Engineer: The target is the IrrE N-terminal-like domain-containing protein from Lactobacillus.

Target sequence: MNNTTKYLFNFAYDNQISIILDKKINVPFSDPKRRLVVINNYEPFPLAHEIAHILNDDPGILYFTQSKSSIEGGANKLAVKLLAEYYFDELDPELYNIDTFIRYYHIPTYLRDYCFDVIKWSKN

Starting minibinder: SEAEEKFERLIEKLKSEAPETFRRYADMPEVAFAYLKQQNADDAIFPGISDEQDDEYFEIFKTVLKRVAAQ

Modelled complex:
Amino acid sequence: MNNTTKYLFNFAYDNQISIILDKKINVPFSDPKRRLVVINNYEPFPLAHEIAHILNDDPGILYFTQSKSSIEGGANKLAVKLLAEYYFDELDPELYNIDTFIRYYHIPTYLRDYCFDVIKWSKN
Amino acid sequence: SEAEEKFERLIEKLKSEAPETFRRYADMPEVAFAYLKQQNADDAIFPGISDEQDDEYFEIFKTVLKRVAAQ
């Protein structure tokens, strides 16, 4: 288990979030009402995404007209913030590189502009 | 009750179609409930319900899960 995933486990514990690993499921899931996250591997971004649903108190069922894209977008925003807080905390600002960050965590590339806004990089 | 009947059908379906998943989750009702909610998000039994209704459904679900798991 890599150091980022250990950080996220500790973060979840500190926030009363239960994490269960089940390698035999195809898709991670969560239940914000019960503060429960179930993951199928130790990759940091999917874990941060599910933790974000708990922190955002997202609805568990979207049957009654919640915008799924807005809710998932919010979870992606917070997931990026969580990963950035860990990744850049000990890194020399002269070494900041958003594309390296994206590649390291396998963040979906359509989130690049979003990562830039959240992390508040110097464009220089 | 209607909820009890529907949960029994969903749990029996899980037991039949994914017996290893059922066995892993049979003593973890929070996980089983979350899993079935994900798998059946458009089912009428799992509409966008209030927090109070979710708690009531979960208690019914736990009872039914325990009963089916004991069979």

Analyst: Every structure here is modeled, so each effect on binding is a prediction rather than a measurement.

Engineer: What happens with Arg24→Met in the binder's helix 2 and Ala34→Val in helix 3?

Analyst: The pair is predicted to diminish binding sharply, leaving no reliable pose. Binder Arg24 forms a salt bridge with target Asp22, which methionine cannot make. Binder Ala34 sits against target Phe29, where a branched valine may be too bulky. Either mutation could be responsible.

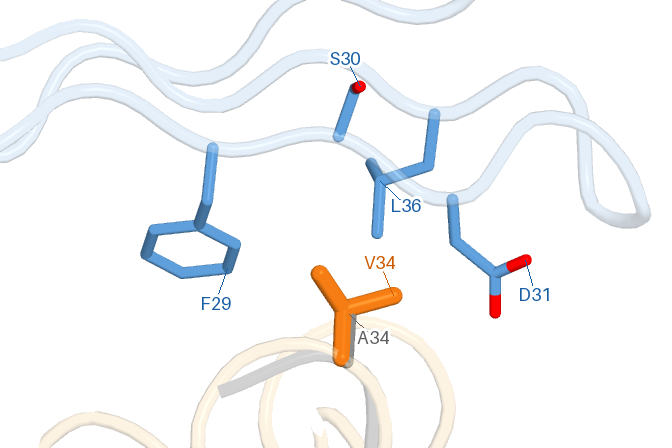
Ala34→Val is laid onto the earlier design's pose near target Phe29 and Asp31, with the old side chain gray, the new one orange and target residues blue. Throughout, dashed lines are the polar contacts of just the one model drawn; the description keeps to bonds found in a majority of the models.

Engineer: Back on the starting design, what about Pro47→Arg, in the loop after helix 3?

Analyst: This is also predicted to diminish binding greatly, and the complex becomes uncertain. The binder's proline rests on target Tyr63 and Phe64, and a long, charged side chain may suit that hydrophobic patch poorly.

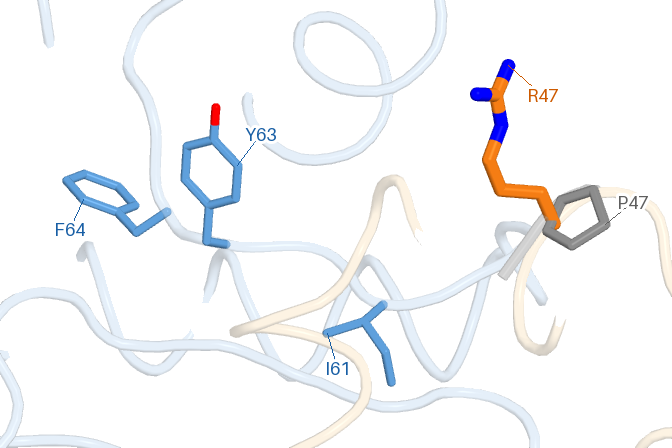
Pro47→Arg is shown with target Ile61, Tyr63 and Phe64.

Engineer: And Glu30→Ile with Ala34→Val, both in helix 3?

Analyst: They are predicted to diminish binding severely, again without a dependable pose. Binder Glu30 only grazes target Arg34 and Leu36, so it has few contacts to lose. Two such variants now share Val34, which suggests crowding near target Phe29, although valine never appears alone.

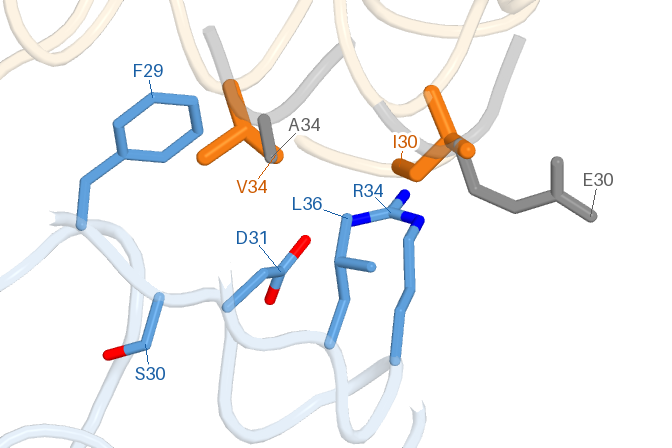
Glu30→Ile and Ala34→Val are shown with target Phe29, Asp31, Arg34 and Leu36.

Engineer: How does Glu30→Asp fare alongside Phe46→Gln in the loop?

Analyst: Predicted binding is about unchanged, so the starting design stays. Binder Asp30 settles against target Leu36, while Gln46 gives up the phenylalanine's packing on target Ile61 and just brushes Tyr63. Binder Lys37 and Ile49 pick up target Leu62 and Tyr63, respectively, but binder Gln38 loses its hydrogen bond to the backbone of target Pro28. These gains and losses may cancel.

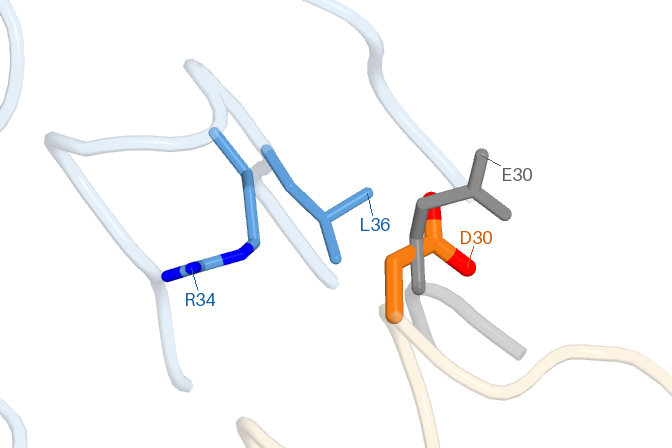
Glu30→Asp is shown with target Arg34 and Leu36.

Engineer: What about Gln38→Phe in helix 3 with Ile49→Met in the loop?

Analyst: This variant is predicted to boost binding and becomes the best design so far. Binder Phe38 gives up the hydrogen bond to target Pro28 but packs on both Val27 and Phe29, a nonpolar surface that plausibly suits a ring. Binder Met49 lightly touches target Ile61, where isoleucine had no lasting contact, and binder Glu30 now leans on target Arg34. Neither mutation can take the credit alone.

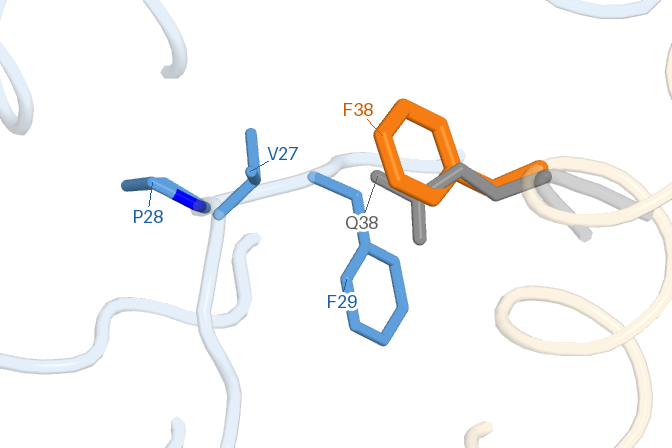
Gln38→Phe is shown with target Val27, Pro28 and Phe29.

Engineer: Keeping both, what if we add Phe38→Leu and the loop mutation Ala41→Pro?

Analyst: Together they are predicted to diminish binding. Binder Leu38 keeps target Phe29 but trades Val27 for Ile61 and Tyr63, and Pro41 loses alanine's faint contact with target Tyr63. Binder Ala34 also comes away from target Phe29 and Asp31, and binder Lys37 loses its salt bridge to that aspartate. Either the new packing or proline's restricted backbone might unsettle helix 3.

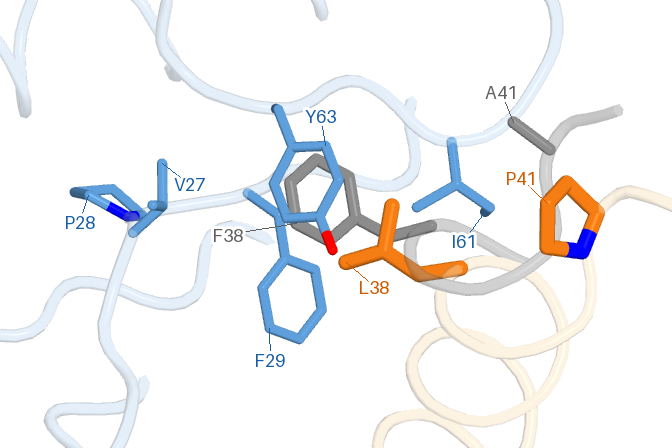
Phe38→Leu and Ala41→Pro are shown with target Val27, Phe29, Ile61 and Tyr63.

Engineer: How about Arg24→Gln with Met49→Tyr?

Analyst: The pair is predicted to diminish binding relative to the best design so far. Neutral Gln24 loses the binder's salt bridge with target Asp22 and only skims that residue and Lys24. Binder Tyr49 packs more fully on target Ile61, while binder Asp51 loses its packing on target Lys33. The missing charge pair is a plausible cause, but it is not isolated.

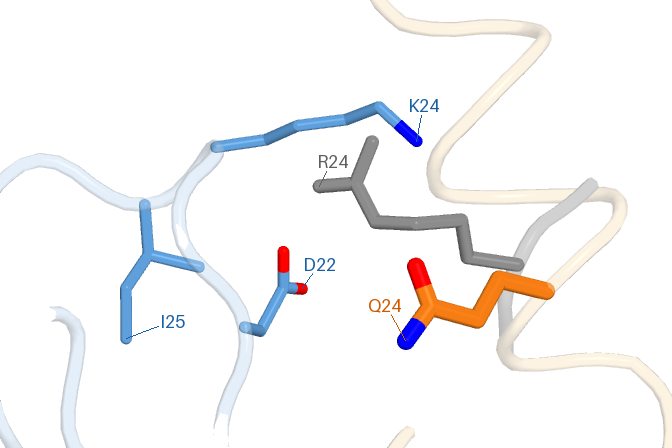
Arg24→Gln is shown with target Asp22, Lys24 and Ile25.

Engineer: And Arg24→His with Asp54→Glu in helix 4?

Analyst: These are predicted to diminish binding steeply, with no trustworthy pose. Histidine is shorter than arginine and mostly neutral, making it a poor substitute opposite target Asp22. Binder Asp54 packs on target Lys33 and forms a salt bridge with Arg34. Glutamate keeps the charge, but its extra length could misplace it.

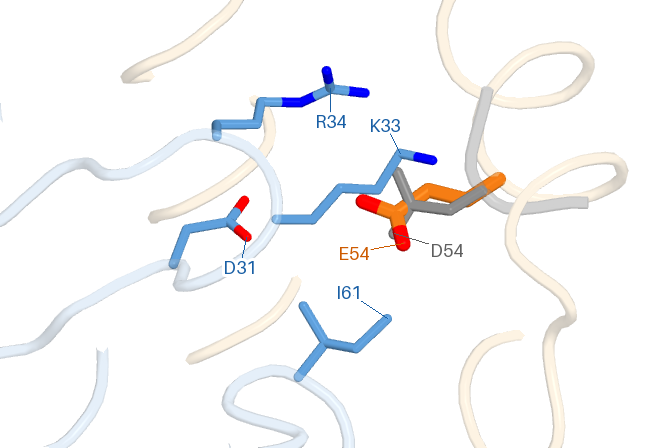
Asp54→Glu is shown with target Asp31, Lys33, Arg34 and Ile61.

Engineer: What do Tyr25→Thr in helix 2 and Phe33→Asp in helix 3 do?

Analyst: They are predicted to diminish binding drastically, and the binder has no clear placement. Binder Tyr25 packs on target Asp22 and hydrogen bonds to it, a reach threonine probably lacks. Binder Phe33 lies against target Arg34. Aspartate offers a complementary charge there, but removes the broad surface on which an arginine can rest.

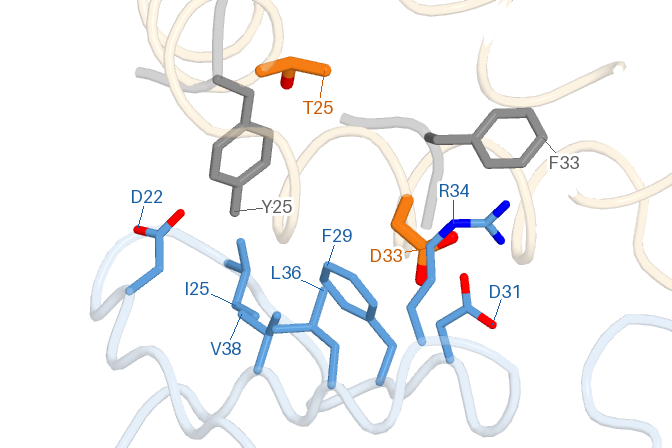
Tyr25→Thr and Phe33→Asp are laid onto the earlier design's pose near target Asp22, Phe29, Asp31 and Arg34.

Engineer: What about Asp54→Trp alone?

Analyst: That single mutation is predicted to diminish binding greatly, leaving the pose unresolved. It replaces the binder's salt bridge to target Arg34 with a large neutral ring beside target Lys33. Lost charge and added bulk could both matter.

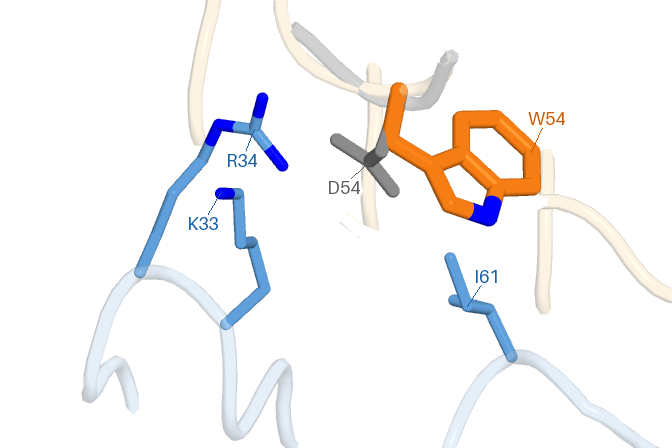
Asp54→Trp is laid onto the earlier design's pose near target Lys33, Arg34 and Ile61.

Engineer: Suppose we combine Ala34→Glu with Met49→Phe?

Analyst: The combination is predicted to diminish binding sharply, and no convincing complex emerges. Binder Ala34 fits against target Phe29 and Asp31, so glutamate would add bulk and bring like charges together. Binder Met49 has only a slight contact with target Ile61 to lose. I suspect position 34, though both variants with an aromatic residue at 49 also fare worse.

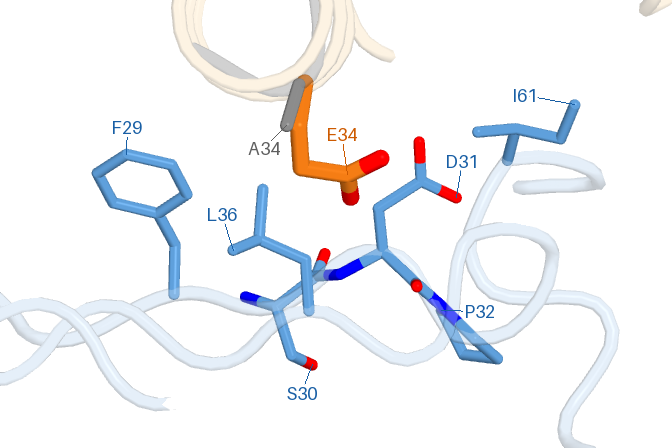
Ala34→Glu is laid onto the earlier design's pose near target Phe29, Asp31, Leu36 and Ile61.

Engineer: What does Phe38→Ala do by itself?

Analyst: It is predicted to leave binding roughly the same. Binder Ala38 still meets target Phe29 but no longer reaches Val27, and binder Glu30 slips off target Arg34. The ring therefore seems dispensable, which cautions against crediting it for the earlier gain. Phe38 stays in the best design so far.

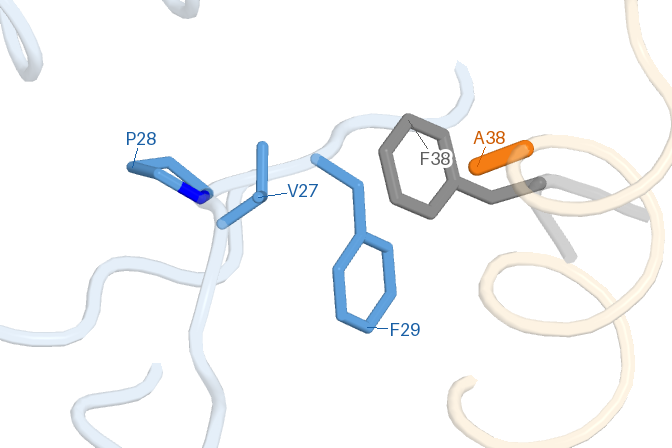
Phe38→Ala is shown with target Val27, Pro28 and Phe29.

Engineer: And Tyr35→His, in helix 3?

Analyst: Predicted binding holds about steady. Binder His35 packs on target Phe29 as tyrosine does, suggesting that either ring serves. Binder Pro47 gains packing on target Phe64, while binder Glu30 loses it on target Arg34. Tyrosine is kept.

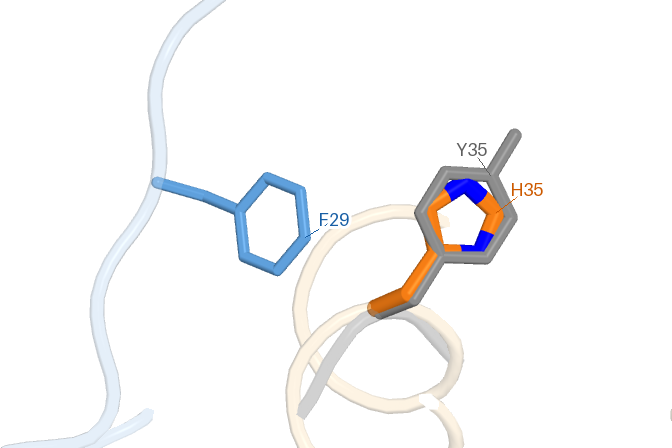
Tyr35→His is shown with target Phe29.

Engineer: How does Phe38→Met compare?

Analyst: It makes little difference to predicted binding and is not carried forward. The flexible, nonpolar methionine covers target Val27 and Phe29, as phenylalanine does. Binder Glu30 loses its packing on target Arg34, and binder Asp51 loses both packing and a backbone hydrogen bond with target Lys33, apparently at little cost.

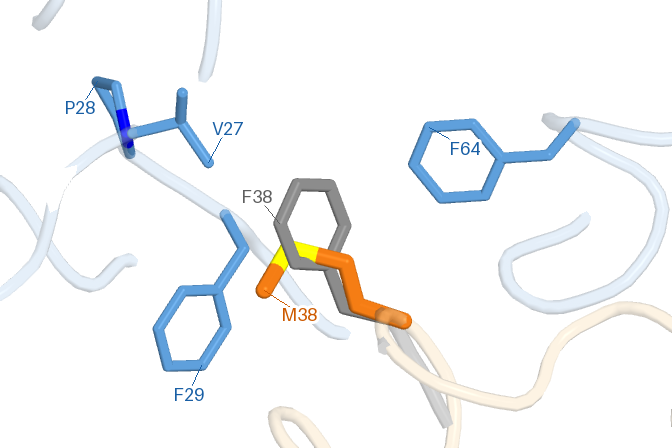
Phe38→Met is shown with target Val27, Pro28, Phe29 and Phe64.

Engineer: What happens with Glu30→Ser?

Analyst: Binding is predicted to stay much as it is, so Glu30 remains. The smaller serine only brushes target Arg34 and Leu36, and binder Asp51 again leaves target Lys33. Despite the nearby arginine, this position does not seem to need a negative charge.

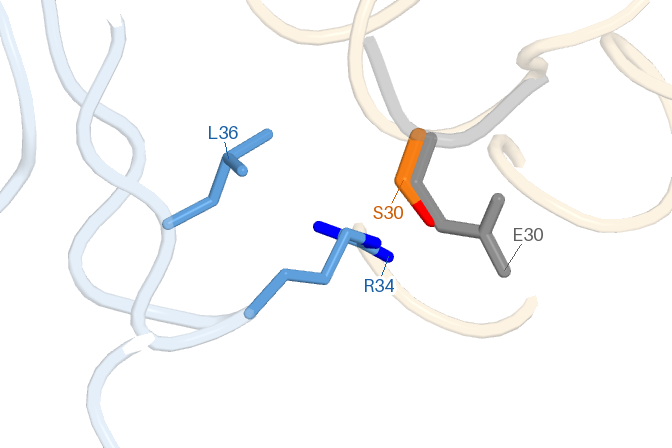
Glu30→Ser is shown with target Arg34 and Leu36.

Engineer: And Tyr25→Lys together with Glu30→Tyr?

Analyst: This variant is predicted to diminish binding heavily. The pose shifts, and binder Lys25 finds no stable partner, although its charge might seem to suit target Asp22. Binder Tyr30 still packs on target Arg34. However, binder Arg24 loses its salt bridge to target Asp22 and its packing on target Lys24, while binder Ala34 leaves target Phe29. Tyr25 may help seat helix 2, though the bulk of Tyr30 could also drive the shift.

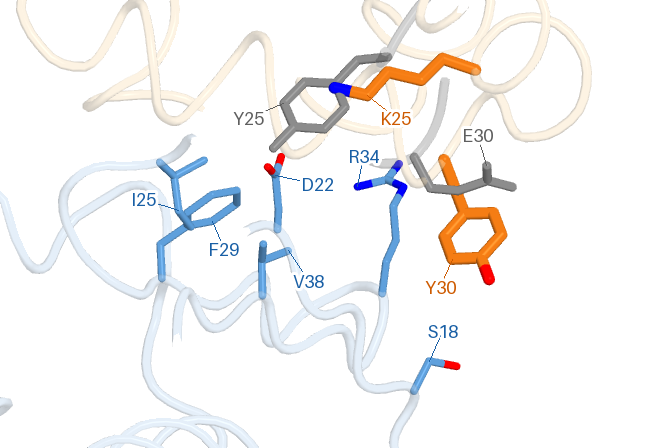
Tyr25→Lys and Glu30→Tyr are shown with target Asp22, Ile25, Phe29 and Arg34.

Engineer: What about Pro47→Leu?

Analyst: This mutation is predicted to boost binding, giving a new best design so far. In the preceding best, binder Pro47 only skims target Ile61, Leu62 and Tyr63. Leucine grazes just Ile61, and binder Glu30 loses its packing on target Arg34, so the contacts do not explain the gain. Given the arginine result, the loop may prefer a nonpolar residue here.

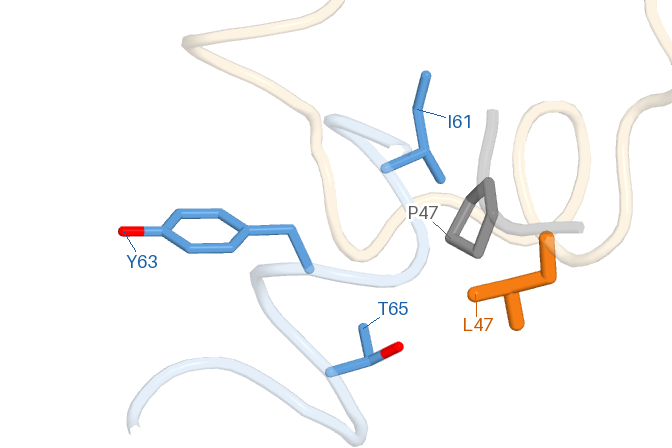
Pro47→Leu is shown with target Ile61, Tyr63 and Thr65.

Engineer: Which design is best overall?

Analyst: The one carrying Gln38→Phe, Ile49→Met and Pro47→Leu. Together they are predicted to boost binding greatly over the start, and the modeled interface is confident.

Final sequence: SEAEEKFERLIEKLKSEAPETFRRYADMPEVAFAYLKFQNADDAIFLGMSDEQDDEYFEIFKTVLKRVAAQ

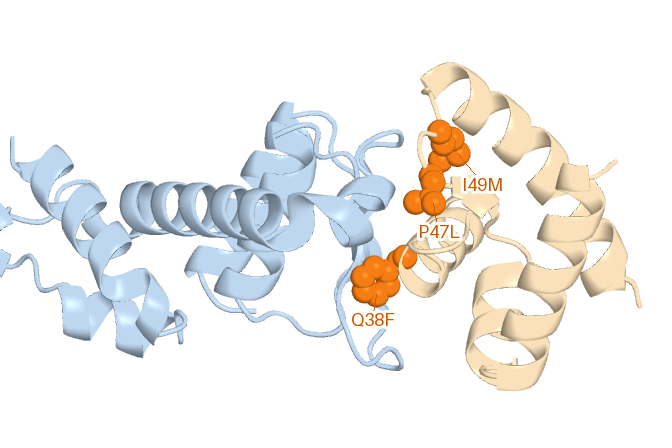
The whole final complex is shown with the target pale blue, the binder pale orange and side chains that differ from the start as orange spheres.

Engineer: So what does this target want from a binder?

Analyst: The predictions favor a nonpolar patch flanked by matched charges. Around target Phe29, they favor a small alanine at binder position 34 and a ring at 35, tyrosine or histidine. Position 38 accepts phenylalanine, methionine or alanine, and nearby binder Lys37 pairs with target Asp31.

Target Asp22 is met by binder Arg24 and Tyr25. Target Lys33 and Arg34 are met by binder Asp54 and Asp55, with binder Phe33 and Phe58 packing on the arginine. In the binder's loop, the favored design has nonpolar Leu47 and Met49, though both touch the target little, while position 30 in helix 3 tolerates serine.

The predictions argue directly against arginine at binder position 47 and tryptophan at 54. From paired mutations, and so less certainly, they also argue against enlarging Ala34, replacing Arg24, Tyr25 or Phe33, lengthening Asp54, or placing proline at 41 or an aromatic residue at 49.